Researcher: The target is a nitroreductase, with this sequence: MPAPRWVAKANKISLNRFTKYVAPWAPGWAVVVHRGRKSGRTFRTPLWAFHRRNGFVIALTYGTSSDWVKNVLAAGGCELETRRRRYQLGDPVVFRDEDATDMPAFIRFMLRRVLKAPEFLKLDVVRELAPAG

The starting design is a 76-residue minibinder: NREELMKEAGKLMYEAIAEIKNNPEPDIDEVKKKADEMIKIAQENPDDDELPVGIATILMGVHIVLQKKVDEALSQ

Modelled complex:
């Protein structure tokens, strides 16, 4: 079945309103940029990522079986866009944290009570990239 | 004041989330309207440096709920 018309509208709003307004103000808003192994296409996946030490911790809201997680693990890294900055990340490590201790209270609540998503991906910053543009 | 403005933004968030969760085909124009009203609250109160952070946080919540609904529809 072709995608419903409301889906196209939702994707446009996500790209134009939520991403553009949220990115400069909400610490933890991030987009993972990854490539599909079969298609070679670039995909952009919005998620919660927080800078921790010399890297980022990313909440796996859909678990470890999602395509973007598989792509990042297979490539050994990804690009991350957050707060108008871009990073090349590497050395991905999946871990569980039932208490979501790396996350602020609202996001911890969402992960624990609404999404039931106790898995995370830690990555190290390899380098900061020039802004996309 | 900020507390009253955040209460108004929270009401808008609740209404947007309810539209997304309660309808098999959500009215996206209504969701956009609610999101734009939340953004307008911050834009109309530029002297408050914490209001944009609070509003961005609730918009991020609305966005995640909307994205989950989209993913569910596409997987069906």
């Amino acid at each position: 079945m072709p995608a419903p018309r409301w889906v196209a509208k939702a994707n446009k709003i996500s790209l134009n309103r939520f991403t553009k307004y949220v990115a400069p103000w909400a610490p933890g808003w991030a987009v993972v940029v990854h490539r599909g192994r079969k298609s070679g296409r670039t995909f952009r996946t919005p998620l919660w990522a927080f800078h921790r030490r010399n890297g980022f911790v990313i909440a796996l809201t859909y678990g470890t079986s999602s395509d973007w997680v598989k792509n990042v693990l297979a490539a050994g890294g990804c690009e991350l866009e957050t707060r108008r900055r871009r990073y090349q990340l590497g050395d991905p490590v999946v871990f569980r944290d039932e208490d979501a201790t790396d996350m602020p209270a609202f996001i911890r609540f969402m992960l624990r009570r609404v999404l039931k998503a106790p898995e995370f991906l830690k990555l190290d910053v390899v380098r900061e990239l020039a802004p996309a543009g | 004041n900020r507390e009253e403005l955040m209460k108004e933004a929270g009401k808008l968030m609740y209404e947007a989330i309810a539209e997304i969760k309660n309808n098999p085909e959500p009215d996206i124009d209504e969701v956009k309207k609610k999101a734009d009203e939340m953004i307008k609250i911050a834009q109309e109160n530029p002297d408050d440096d914490e209001l944009p952070v609070g509003i961005a946080t609730i918009l991020m919540g609305v966005h995640i709920v909307l994205q989950k609904k989209v993913d569910e529809a596409l997987s069906q």

How does it sit?

Modeller: Every structure and outcome here comes from computation, with nothing measured at the bench. The binder lays helix 3 across a largely hydrophobic surface that includes target F18, W25, W29, W48 and F106. Helix 2 runs alongside, its D29 and D36 forming salt bridges with target K9 and R17, respectively. A binder loop and the ends of both helices gather around target W6.

Researcher: Does the Q43E, P52R, G61A variant outperform the starting design at binding?

Modeller: No, they are predicted to perform alike, so the start remains the incumbent. Binder position 43, on helix 2, has no lasting target contact either way. On helix 3, arginine rests against target W25 as proline did, and the new alanine reaches target W48, with no net gain.

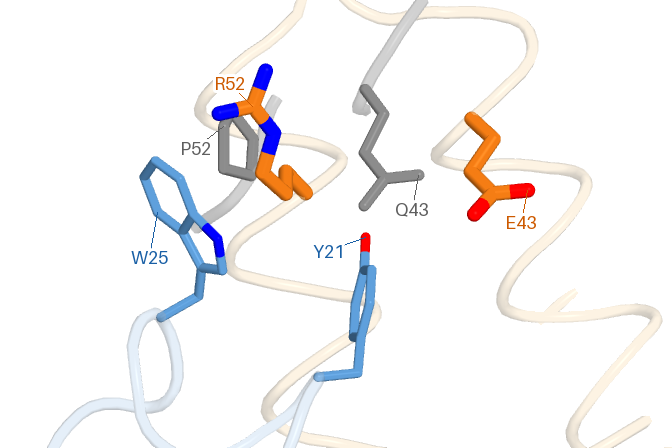
P52R and Q43E with target Y21 and W25, showing old side chains in gray, new ones in orange and target residues in blue. Only one of the repeated predictions is pictured each time, with dashes for its possible hydrogen bonds; only those that persist from model to model count as bonds in the text.

Researcher: With L59F, V62L and L66M, is binding tightened or loosened?

Modeller: Loosened, by the look of the prediction. On helix 3, binder L59 and V62 lie against target F18, and binder L66 against target A10. Larger side chains may crowd that patch, but the variant has no reliable placement to confirm it.

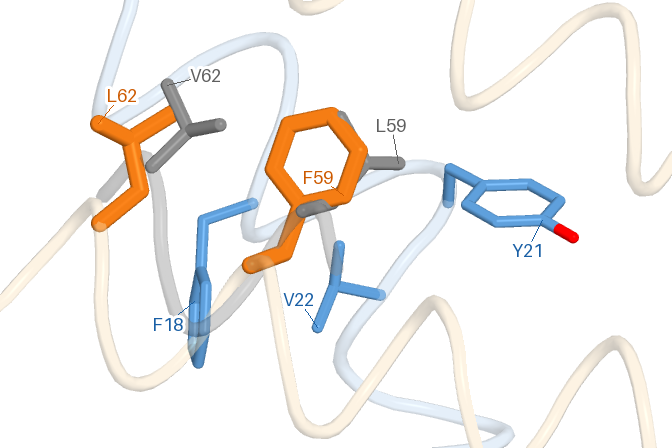
L59F and V62L with target F18, Y21 and V22.

Researcher: Any binding benefit from P26Y, H63L and K69M?

Modeller: None. They are a predicted liability. Binder P26 and K69 flank target W6, while binder H63 hydrogen-bonds to target S14. Leucine cannot make that bond, although with three edits and an uncertain pose, the cause stays open.

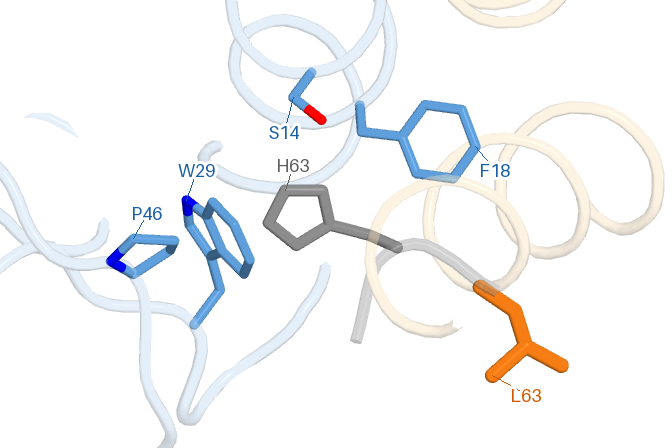
H63L with target S14, F18, W29 and P46, the variant overlaid on the earlier design's pose.

Researcher: Should I expect D49Q to boost binding?

Modeller: No, expect no change. Binder D49, early in helix 3, has no steady partner in this design, and glutamine only grazes target W25, probably too lightly to matter.

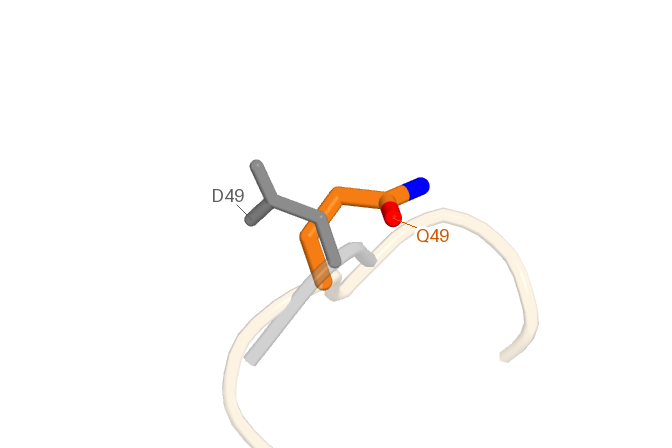
D49Q, with no target residue near enough to draw.

Researcher: Before I put V53K on the order sheet, does it hurt binding?

Modeller: No, it is predicted to be essentially neutral, and the incumbent stays. Binder V53, on helix 3, only brushes target W25, so there may be little to lose. The variant's placement is uncertain, however, so I can't say where the lysine goes.

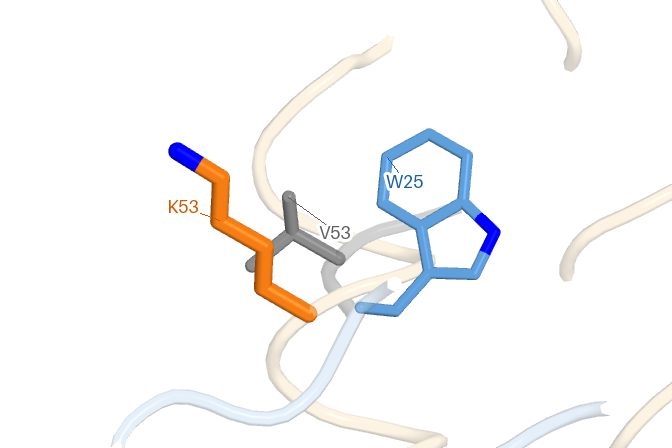
V53K with target W25.

Researcher: Does the A42F, A56I, M60L variant outperform the incumbent?

Modeller: No, it is predicted to underperform. Binder A42, on helix 2, skims target Y21. On helix 3, A56 nestles among target Y21, W25 and A26, and binder M60 meets target V22, W29 and W48. Enlarging the alanines or branching the flexible methionine could spoil the fit, but no dependable pose shows this.

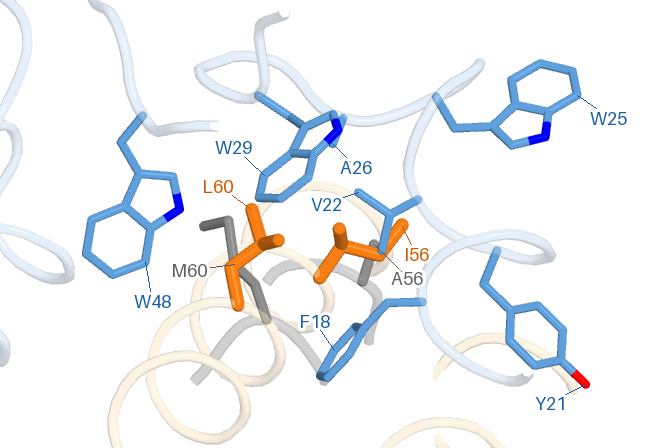
M60L and A56I with target residues including Y21, V22, W25, W29 and W48.

Researcher: With D36S, P52R and G61A, is binding tightened or loosened?

Modeller: Greatly tightened, in the prediction, and this variant becomes the incumbent. Binder A61 touches target W48, F106 and M110, offering that hydrophobic patch a methyl group where glycine had none. Binder R52 skims target Y21, V22 and W25, where proline leaned on the tryptophan. Binder S36 gives up the salt bridge to target R17 and just reaches target F18, while binder K32 no longer sits near that arginine's like charge.

P52R and G61A brought no gain alongside Q43E, so D36S may let the helices settle differently. No variant tests it alone, so the credit belongs to the combination.

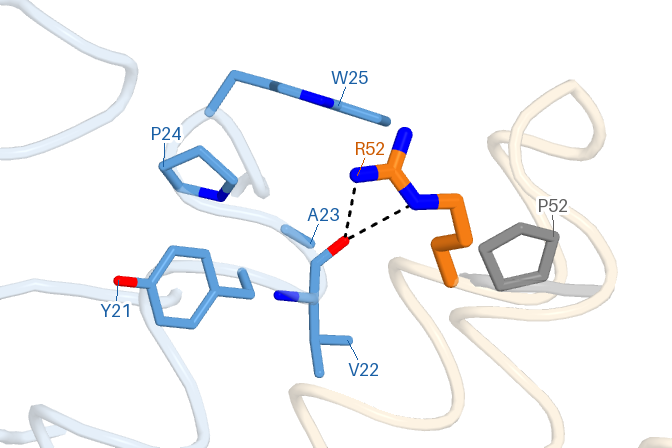
P52R with target Y21, V22, A23, P24 and W25.

Researcher: Any binding benefit from adding I39W, V53S and K68V?

Modeller: None. They are a large predicted liability, and the binder shifts. Binder position 39 loses its packing against target F18. Serine trades valine's contacts with target W25, A26 and P27 for a hydrogen bond to the tryptophan's backbone. Binder V68 still touches target Y62 but loses lysine's hydrogen bond to the backbone of target T61. Any of these could contribute.

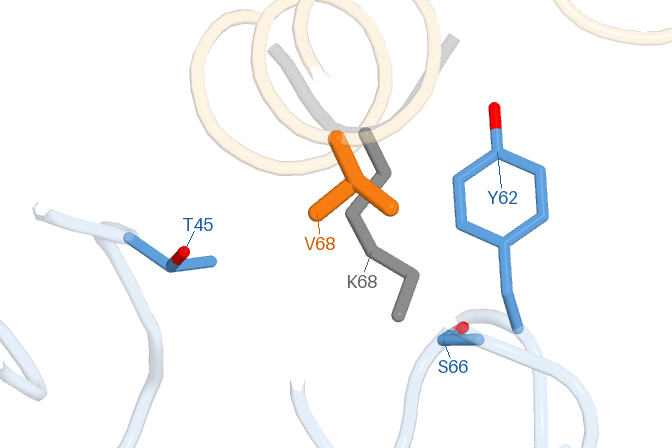
K68V with target T45, Y62 and S66, the old binder overlaid on the new pose.

Researcher: Should I expect D49L, A56R and K68L to boost binding?

Modeller: No, expect a steep decline. In the incumbent, binder D49 rests on target W25 and binder A56 on target W29. Arginine may be too large and polar for the alanine's place, and leucine cannot make the lysine's hydrogen bond. Both are inferences, as the variant finds no convincing pose.

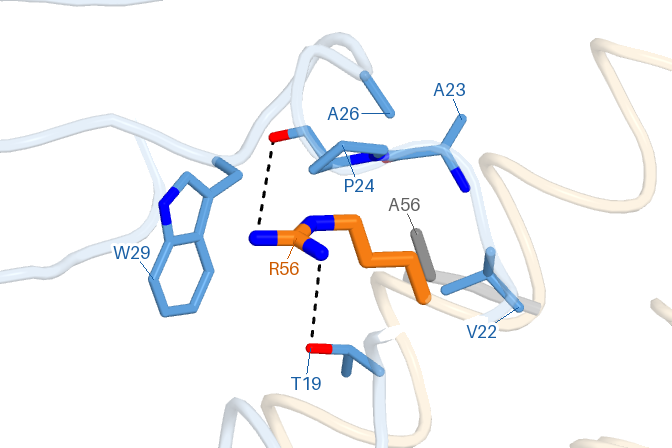
A56R with target residues including V22, A26 and W29.

Researcher: Before I order R52L, does it hurt binding?

Modeller: Yes, predicted binding suffers badly. Leucine sits against target W25, whereas arginine only skims that region, so the contacts don't explain the loss. Added hydrophobic contact is no guarantee of a better design.

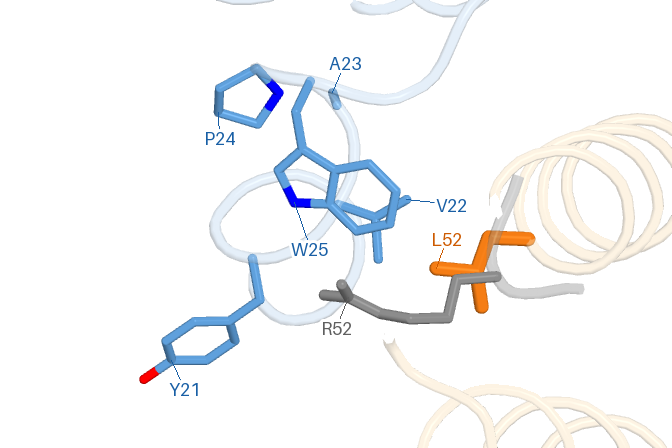
R52L with the target stretch from Y21 to W25.

Researcher: Does the I17Q, I28W, I64Y variant outperform the incumbent?

Modeller: No, it is predicted to fall far short. Binder I17, on helix 1, grazes target M110. Binder I28, on helix 2, fits among target W6, K9, A10 and I13, and binder I64, on helix 3, among target W48, T61, Y62 and L115. Aromatic rings may overfill those two sites, though the variant cannot be placed reliably.

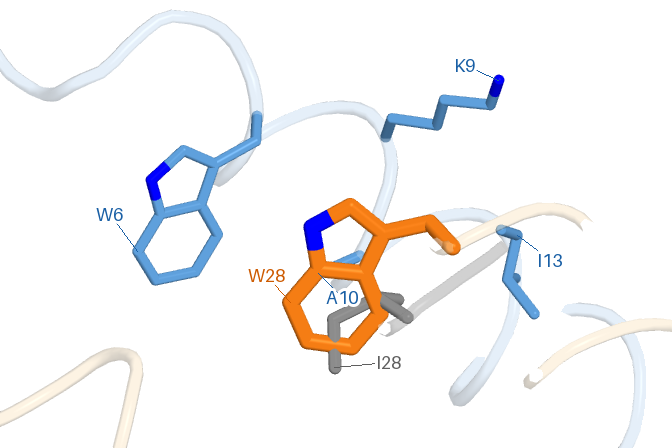
I28W with target W6, K9, A10 and I13.

Researcher: With M13F, is binding tightened or loosened?

Modeller: Much loosened, as modelled. Both side chains reach from helix 1 to target F106, so the contacts offer no clear cause. Flexible methionine may adapt to that ring better than a second rigid ring does.

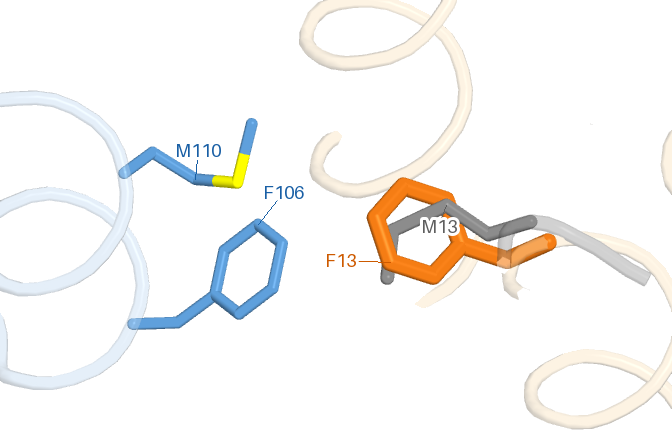
M13F with target F106 and M110.

Researcher: Any binding benefit from A61V?

Modeller: No predicted benefit and no harm, so alanine stays. Valine keeps contact with target W48 and M110, loses target F106, and gains target V114 and L115. It looks like an even exchange within one hydrophobic patch.

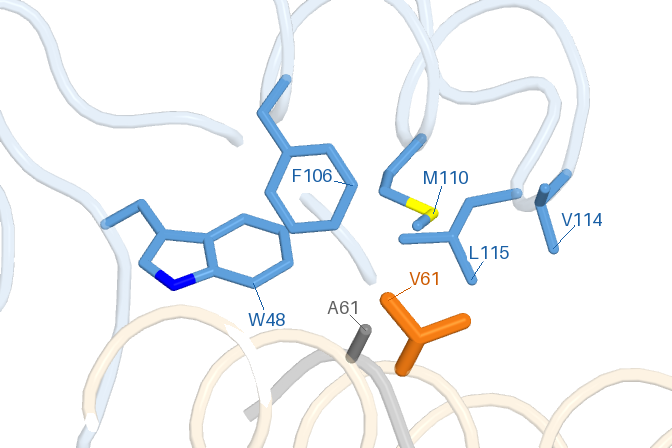
A61V with target W48, F106, M110, V114 and L115.

Researcher: Should I expect D49N to boost binding?

Modeller: No, expect a sharp decline. Binder D49 lies against target W25, and the variant has no trustworthy pose. Asparagine is similar in size, which suggests the charge matters. Yet uncharged glutamine was harmless in the starting design, so any such need would be specific to this background, perhaps involving nearby binder R52.

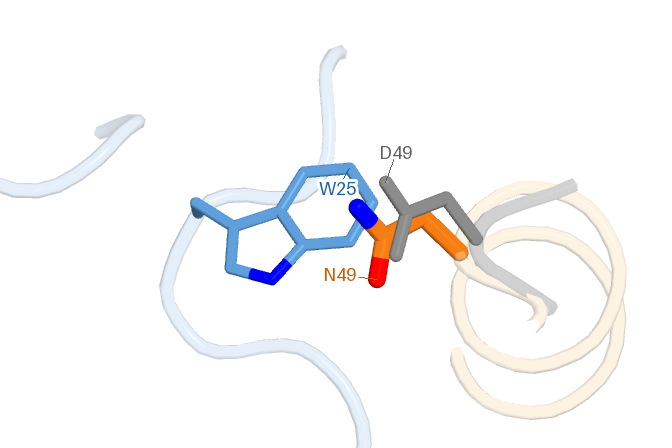
D49N with target W25, the variant overlaid on the earlier design's pose.

Researcher: Before V53L goes on the order sheet, does it hurt binding?

Modeller: Yes, computed binding suffers greatly. Both residues touch target W25, A26 and P27, so the contacts leave this unexplained. Valine's shorter shape may suit that loop. Lysine was tolerated here, but in the starting design, where this position hardly met the target.

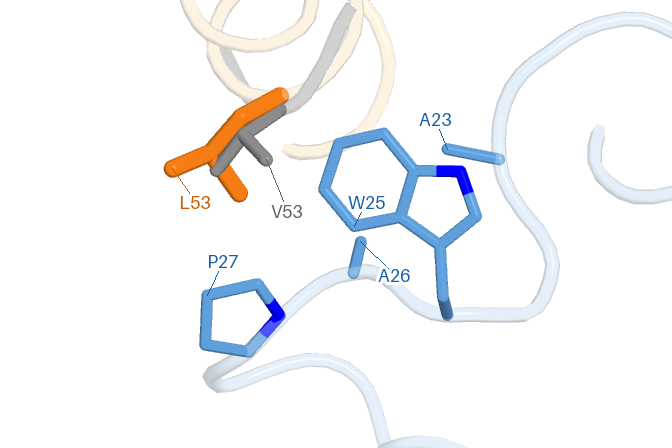
V53L with target A23, W25, A26 and P27.

Researcher: Does the I39W, A42M, M60V variant outperform the incumbent?

Modeller: No, it is predicted to underperform by a wide margin. On helix 2, I39 meets target F18 and binder A42 brushes target V22, and both edits add bulk. Binder M60 spans target W29, P46, L47 and W48, a reach valine probably lacks. The pose is unresolved, and the effects can't be separated.

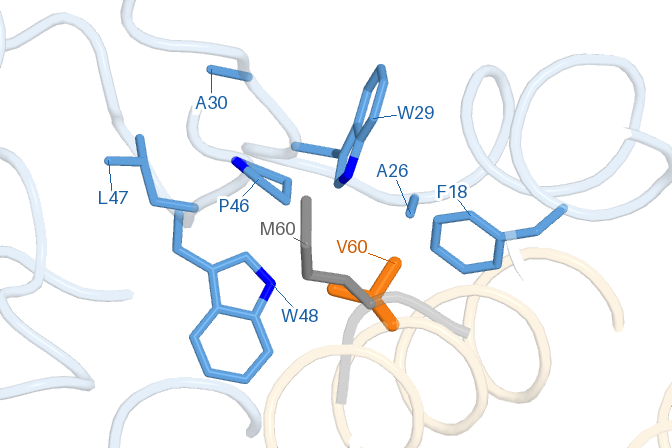
M60V with target residues including W29, P46, L47 and W48.

Researcher: With K68R, is binding tightened or loosened?

Modeller: Tightened, by the look of the prediction, and the edit is carried forward. Late in helix 3, arginine keeps lysine's packing against target Y62 and L115 and its hydrogen bond to the backbone of target T61. It adds another to the backbone of target L115. Its broad guanidinium group can bridge separate carbonyls, which plausibly explains the gain.

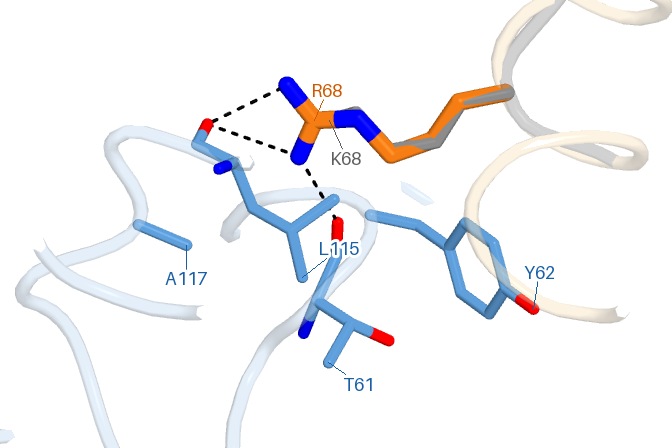
K68R with target T61, Y62, L115 and A117.

Researcher: Any binding benefit from G10K, I58R and R68K?

Modeller: None. They are a severe predicted liability. Binder position 10, on helix 1, makes no consistent contact either way. On helix 3, I58R sets a charged residue against hydrophobic target F106, and the restored lysine bonds to the backbone of target L115 but not T61. Undoing K68R probably costs something, and the other edits' shares are unknown.

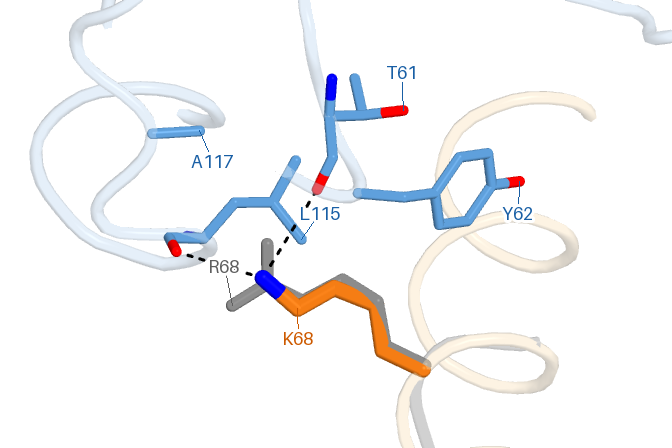
R68K with target T61, Y62, L115 and A117.

Researcher: Which design comes out best overall?

Modeller: The one carrying D36S, P52R, G61A and K68R. It is predicted to bind far better than the start, with a confidently modelled interface. Its sequence is: NREELMKEAGKLMYEAIAEIKNNPEPDIDEVKKKASEMIKIAQENPDDDELRVGIATILMAVHIVLQRKVDEALSQ

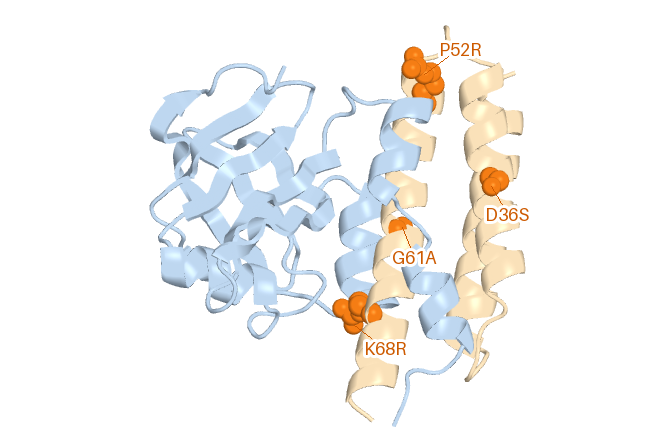
The whole final complex, with the target pale blue, the binder pale orange and side chains that differ from the start as orange spheres.

Researcher: What does this target want from a binder?

Modeller: The predictions favor a closely fitted hydrophobic face on helix 3. That means small A56 against target W29, long M60 across target P46 to W48, and aliphatic I64 beside target W48 and Y62. Alanine or valine suits binder position 61, by target W48 and M110, and valine is preferred to leucine at binder position 53, on the target's W25 loop. Around this core, binder M13 and I58 cover target F106, binder I28 meets target W6, and binder I39 meets target F18.

At the edges they favor particular polar side chains on the binder: arginine at 68 to bond with the target backbone and, once D36S, P52R and G61A are in place together, keeping aspartate at 49 and arginine at 52. The salt bridge to target R17 is dispensable in that combination.

They argue against removing those edge charges and against enlarging side chains that already fit, though much of the evidence on bulk comes from grouped edits. Even conservative swaps such as D49N and V53L can carry a large predicted cost.